# Fitting a helical minibinder to STAUR_2280

A lysine near the end of a helix stands out on the UPF0234 protein STAUR_2280, a bacterial protein and the target of this design run. In the starting model, an 82-residue minibinder met it with both acidic and hydrophobic side chains. All structures and effects on binding here were computed, by predicting each complex and judging its interface, and none was measured.

Target sequence: MPSFDVVSKIDLAELDNAVNQTKKELSTRYDFQGTQADVVIAPDQTVLTVKAHSEERVQAAKEVLLAKLAKRNISLRALEFLDIEKTGLHNVKQNIKLQQGIPVEKAKELTKLLKESKLKVQGSIQADQLRVTGKNKDDLQAAIALFRKEQDRLKLDMQFTNFRD

Starting binder: HSHEEKMSKLQQYLRDLIQEFFELLEVLIRIGRRIRDGENDGGSDSFERLLFIIILRALIQTLRQIVEVRKKMEEEEEEASQ

Predicted structure:
Amino acid sequence: MPSFDVVSKIDLAELDNAVNQTKKELSTRYDFQGTQADVVIAPDQTVLTVKAHSEERVQAAKEVLLAKLAKRNISLRALEFLDIEKTGLHNVKQNIKLQQGIPVEKAKELTKLLKESKLKVQGSIQADQLRVTGKNKDDLQAAIALFRKEQDRLKLDMQFTNFRD
Amino acid sequence: HSHEEKMSKLQQYLRDLIQEFFELLEVLIRIGRRIRDGENDGGSDSFERLLFIIILRALIQTLRQIVEVRKKMEEEEEEASQ
């Protein structure tokens, strides 16, 4: 039977490039001099940290980061912005969690959407992805269109891969 | 000379800022097209509108840096002519 997989992957090479370009701009712009503005990525690549000597400079550095991510087509849907932390008079940071894979809660919402749509397709949750199986390609394409329509509401950046049959 | 090195670095920084300005403008245009096309598709564009504002602010900030760098270049020329 025809099938495809729904995945949610961040291109980690492009993410690293965006972080590096952000660091370069923060180090060269005159308005960041003396602010200790920086963006770092955790070794496991699950969290970005934006830091500077003030909340205003953290927000400014974050805008630089988001522009570099946008240039590289990394979706804001994959980012979760945590609360700003003031760890000292001149130490401010904001952690940004990166969503890799489809959380089980959102995968269940996708299967619910398929059931409610009356499309003749079956969704199967497989770890951090969803397999959609159907009788014909038209039904699979209708499922893809439905999922694309719901991406913003679900805050889920989806890719459709591994087409079979 | 120290002046020549400072001026050369400022000139390169100015070229980099101008390149960044046009790259941000391309991104802004791309986002604008997605907002227009998203309205026709009936999809949500709340993320695209937020991103549009963020890129627009980045463009304005880049323009401010261009002005500041040109001011620093003028100051460096005045000091060199003393």
């Amino acid at each position: 039977m025809p099938s495809f997989d729904v995945v949610s992957k961040i291109d980690l090479a492009e993410l690293d490039n965006a972080v590096n370009q952000t660091k370069k701009e923060l180090s060269t712009r005159y308005d960041f001099q003396g602010t200790q503005a920086d963006v770092v990525i955790a070794p496991d690549q699950t969290v970005l940290t934006v830091k500077a000597h003030s909340e205003e400079r953290v927000q400014a550095a974050k805008e630089v980061l988001l522009a570099k991510l946008a240039k590289r087509n990394i979706s804001l849907r994959a980012l979760e912005f945590l609360d700003i932390e003031k760890t000292g008079l001149h130490n401010v940071k904001q952690n940004i969690k990166l969503q890799q894979g489809i959380p089980v809660e959102k995968a269940k919402e996708l299967t619910k959407l398929l059931k409610e749509s009356k499309l003749k397709v079956q969704g199967s949750i497989q770890a951090d992805q969803l397999r959609v199986t159907g009788k014909n390609k038209d039904d699979l394409q209708a499922a893809i269109a439905l999922f694309r329509k719901e991406q913003d509401r679900l805050k889920l950046d989806m890719q459709f891969t591994n087409f079979r049959d | 000379h120290s002046h020549e090195e400072k001026m050369s670095k400022l000139q390169q920084y100015l070229r980099d800022l101008i390149q960044e300005f046009f790259e941000l403008l391309e991104v802004l245009i791309r986002i604008g097209r997605r907002i227009r096309d998203g309205e026709n598709d009936g999809g949500s564009d709340s993320f695209e509108r937020l991103l549009f504002i963020i890129i627009l602010r980045a463009l304005i900030q880049t323009l401010r840096q261009i002005v500041e760098v040109r001011k620093k270049m003028e100051e460096e020329e005045e000091e060199a002519s003393q």

That lysine was the target's K71, and it faced the binder's first helix. The second helix lay across target L66, A67 and L76, while the connecting loop approached target D152. In each round, a script made substitutions in the parent, the best design up to that point.

## The lysine and the loop

Round 1 combined E23Y and L24W in the first helix. Binder E23 had lain against target K71 and formed a salt bridge with it, while L24 had no consistent partner. The variant ranked far worse and was dropped. It could not be placed reliably on the target, so the lost charge and the added aromatic bulk both remained possible causes.

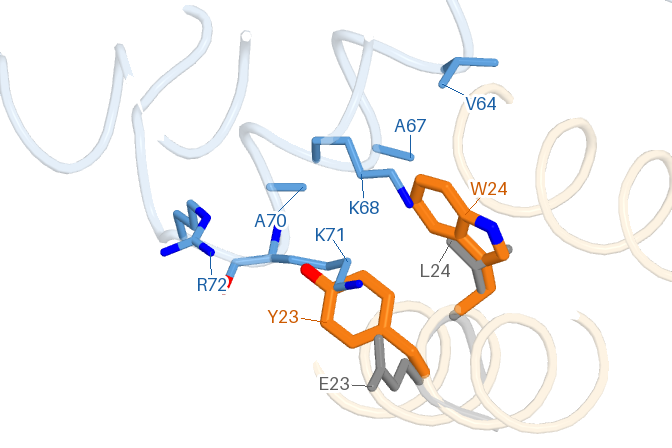
E23Y and L24W laid onto the parent's pose near target A67, K68 and K71, with old side chains in gray, new ones in orange and target residues in blue. In every panel, a dashed line is a polar contact in that particular model; the description keeps to bonds found in a majority of the models.

Round 2 made D45E in the loop and K72Y in the second helix, where neither residue had a regular target contact. Predicted binding was essentially unchanged, and the parent stayed. E45 only grazed target D152, and Y72 found no partner, suggesting that neither side chain contributed much.

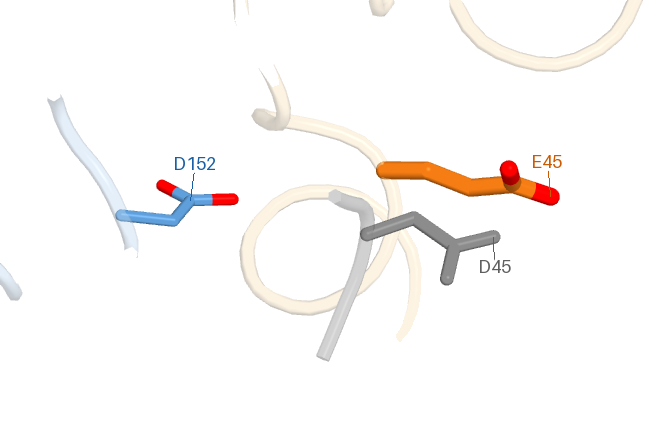
D45E beside target D152.

Round 3 paired E20M with E23D. Binder E20 had formed salt bridges with target K68 and K71, though it also sat near the like-charged target E25, and E23 had paired with K71. Predicted affinity decreased sharply, and both were discarded. No dependable binding pose emerged. Removing one acid and shortening the other may have left the lysines poorly matched.

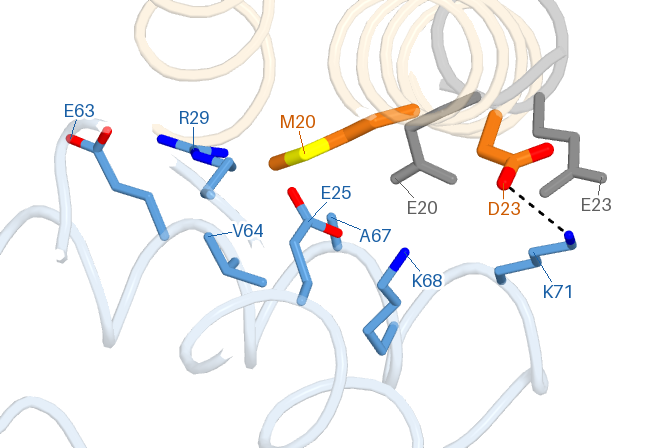
E20M and E23D with target E25, K68 and K71 among their neighbors.

Round 4 brought V27P, at a first-helix residue resting on target K71, and D45R, at the unengaged loop position. The design ranked about level with the parent and was not adopted. P27 still touched K71, and R45 just brushed target D152. Proline usually strains a helix, and the contacts did not explain its tolerance here.

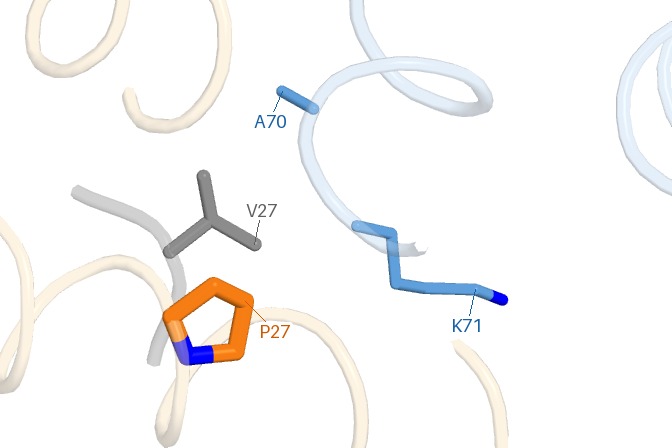
V27P next to target A70 and K71.

## Along the two helices

Round 5 introduced E68I, far along the second helix, where the glutamate had made no lasting target contact. Predicted binding improved, and this design became the parent. I68 settled against target Y30, and binder Q65 gained a hydrogen bond to target D31. E23 no longer lay against K71 but kept its salt bridge. A branched hydrocarbon suits the face of an aromatic ring, so the gain probably came from extending the interface with a hydrophobic contact.

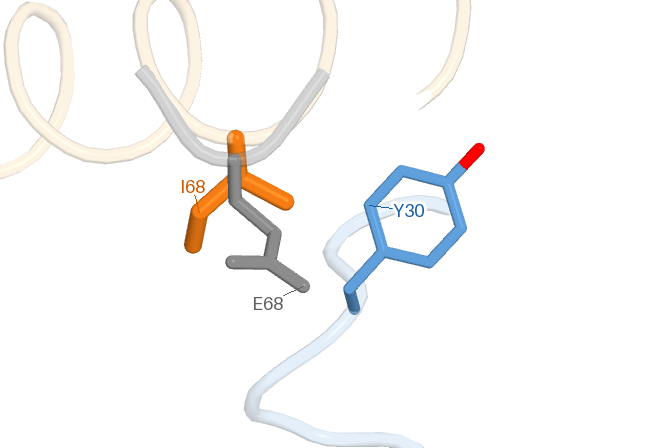
E68I beside target Y30.

Round 6 tried I54W, at a second-helix isoleucine that nestled against target L66. The variant ranked worse and was set aside. W54 touched the same leucine without finding another partner. The large, flat ring may have fitted this spot less well than a compact side chain.

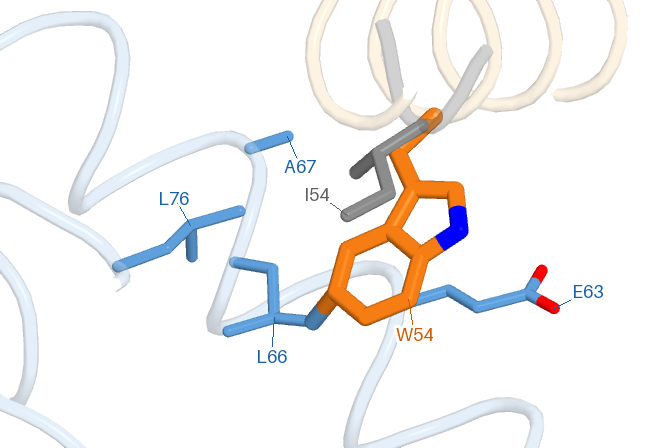
I54W among target E63, L66, A67 and L76.

Round 7 combined Y13V and I54K. In the first helix, Y13 had rested on target T28 and hydrogen-bonded to its backbone, while I54 had covered target L66. The pair was predicted to destabilize the complex severely, so the parent was retained. The binder's placement became uncertain. Valine lacks tyrosine's reach and hydroxyl, and lysine brings a charge to a hydrophobic contact, so either could have been responsible.

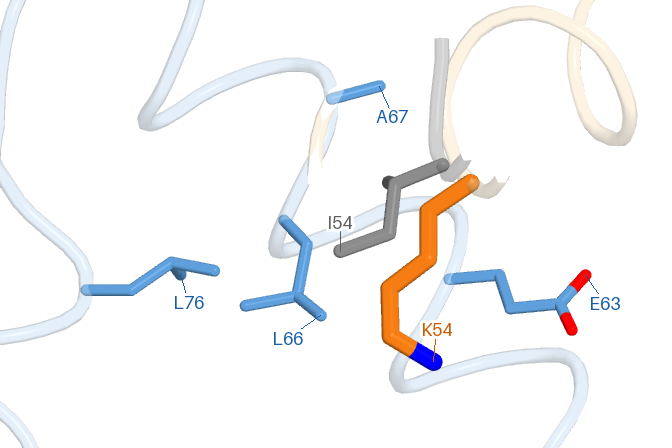
I54K with target E63, L66, A67 and L76.

## Salt bridges and their neighbors

Round 8 made E23M alone, replacing the glutamate paired with target K71. Predicted affinity decreased, and E23 stayed. Methionine lay along the lysine but could not form a salt bridge, and a contact that binder L24 made with K71 in this parent disappeared. Nonpolar contact apparently did not compensate for the missing charge.

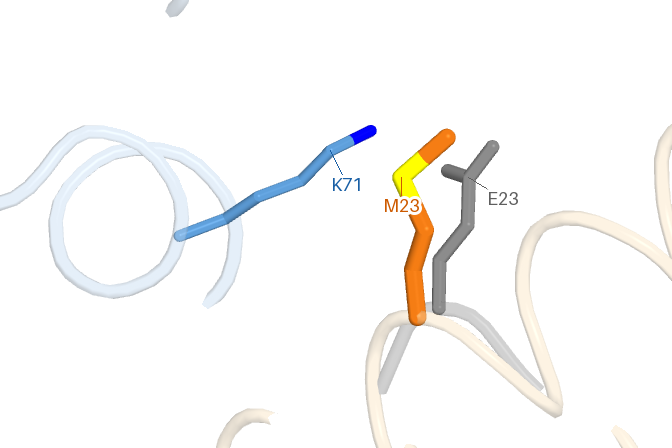
M23, from E23M, beside target K71.

Round 9 tested R57Y in the second helix, where the arginine formed a salt bridge with target E63. This design ranked worse and went no further. Y57 leaned on E63, but a neutral ring was probably a poorer partner for the carboxylate than a positive charge.

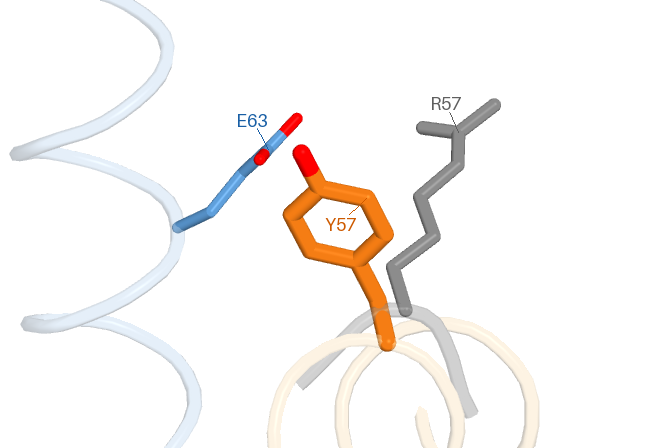
R57Y facing target E63.

Round 10 joined Y13N, at the tyrosine touching target T28, with R57M, at the partner of target E63. Predicted binding was reduced, and neither was kept. N13 hardly reached T28, and M57 had no steady partner. Binder D16 gained a salt bridge to target K24, evidently too little to offset the losses. The result agreed with a preference for arginine at 57, though Y13N could have shared the cost.

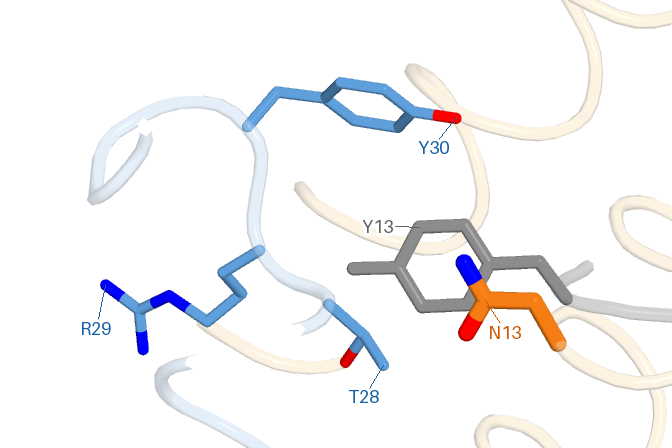
Y13N near target T28, R29 and Y30.

Round 11 replaced the glutamate bridging to target K71 through E23L. The design ranked far below the parent and was rejected. L23 made no consistent target contact, and binder L24 also lost touch with K71. Leucine lacks the charge and is less flexible than methionine, which may explain why it fared worse than the other single substitution here.

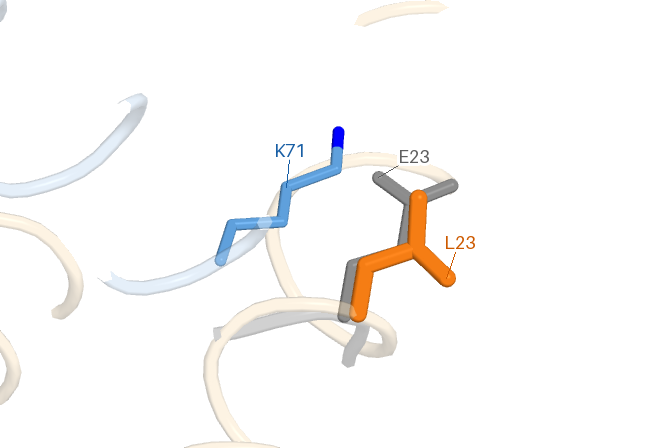
E23L beside target K71.

## Around the target's L76 and D152

Round 12 combined R34K in the first helix with L51E in the second. R34 had no regular partner, while L51 sat against target A70 and L76. Predicted affinity increased greatly, and the design became the new parent.

E51 kept the leucine's contacts and added a hydrogen bond to the backbone of target L76. K34 hydrogen-bonded to target N73, and binder R30 now reached the backbone of target A70 and K71. E23 lay against K71 again, while the L24 contact and Q65's bond to target D31 were lost.

Backbone groups at a helix end or in a loop often lack hydrogen-bond partners, and this variant appeared to supply them. Glutamate can do so with its tip while its methylene groups cover a nonpolar surface. Neither substitution was tried alone, so the credit belonged to the pair.

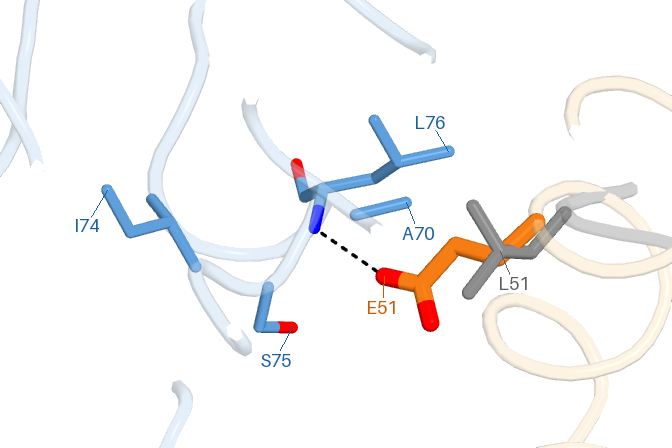
L51E with target A70, I74, S75 and L76.

Round 13 made S44G in the loop. In this parent, S44 touched target K149 and hydrogen-bonded to the backbone of target R148. Predicted binding held about steady, and serine was retained. G44 used its own backbone to hydrogen-bond to target R77, suggesting that the loop could trade one contact for another.

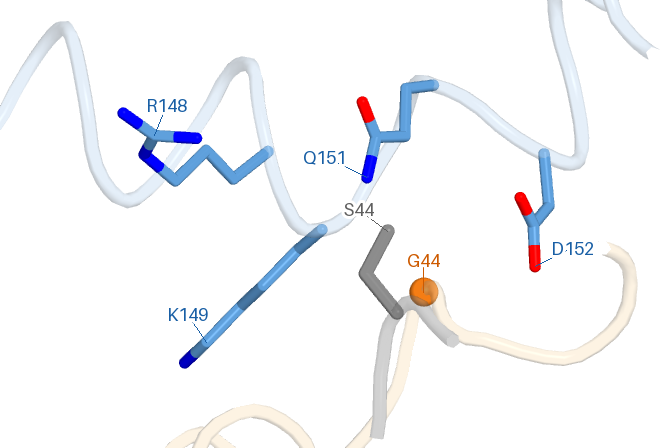
S44G near target R148, K149, Q151 and D152.

Round 14 paired D16I in the first helix with F47N in the second. D16 had only skimmed target K24, whereas F47 lay among target L76, R77, D152 and K155. The variant ranked worse and was not carried forward. I16 had no stable contact. N47 touched R77 and hydrogen-bonded to D152 but lost L76 and K155, and binder D45's backbone bond to D152 disappeared. Losing the ring's broad coverage was the likelier cause, although it was not tested separately.

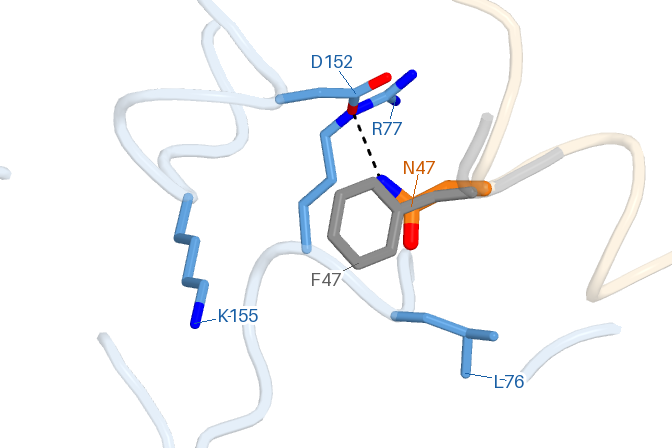
F47N among target L76, R77, D152 and K155.

Round 15 made E48P and E51M in the second helix. E48 had formed a salt bridge with target R77, close to the like-charged target D152. E51 had touched target A70 and L76 and bonded to the latter's backbone. Predicted binding was greatly reduced, and the parent stood.

P48 had no steady partner, and M51 kept the nonpolar contacts without the hydrogen bond. Binder D45 took over the bridge to R77, but the bonds from binder R30 to target A70 and from K34 to target N73 vanished. The polar network seemed to have loosened, whether through the missing acids or proline's effect on the helix.

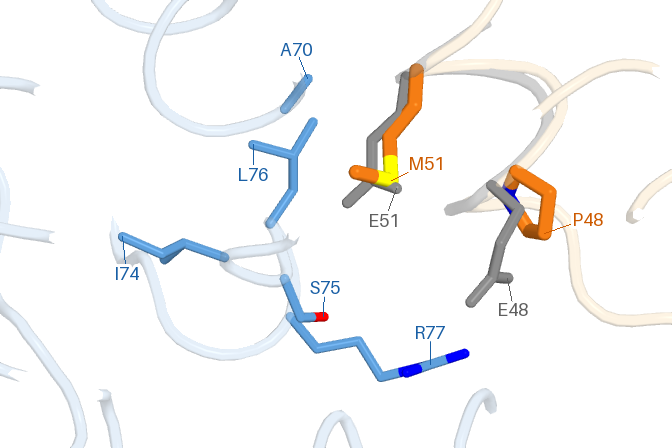
E51M and E48P near target A70, S75, L76 and R77.

## What this target wants

The best design came from round 12 and carried R34K, L51E and E68I. It ranked far better than the start, with a confidently predicted interface.

Final binder: HSHEEKMSKLQQYLRDLIQEFFELLEVLIRIGRKIRDGENDGGSDSFERLEFIIILRALIQTLRQIVIVRKKMEEEEEEASQ

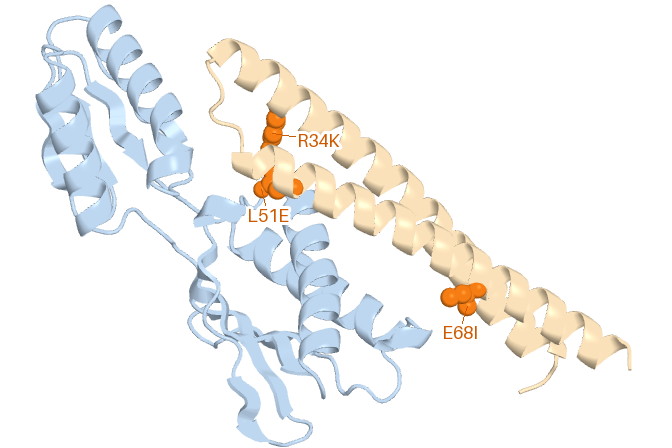
The whole final complex, with the target in pale blue, the binder in pale orange and side chains that differ from the start as orange spheres.

The predictions favor charge complementarity along the helices: binder E20 and E23 facing target K68 and K71, R57 facing target E63, and probably E48 facing target R77. The evidence is firmest at 23 and 57, where single neutral replacements ranked worse.

They also favor a compact hydrophobic residue at binder 54 against target L66 and A67, and probably an aromatic ring at 47 beside target L76. Isoleucine is preferred to glutamate at 68, although its contact with target Y30 was not a steady feature of the final model. Y13 is worth keeping against target T28, but was only ever changed alongside another residue.

Around target A70 to L76, the predictions favor hydrogen-bonding side chains, with binder E51 and K34 taken together and supported by R30. Loop positions 44 and 45 appear tolerant. The changes to avoid are removing the salt-bridge charges, putting tryptophan at 54, and stripping out the polar partners of the target's exposed backbone.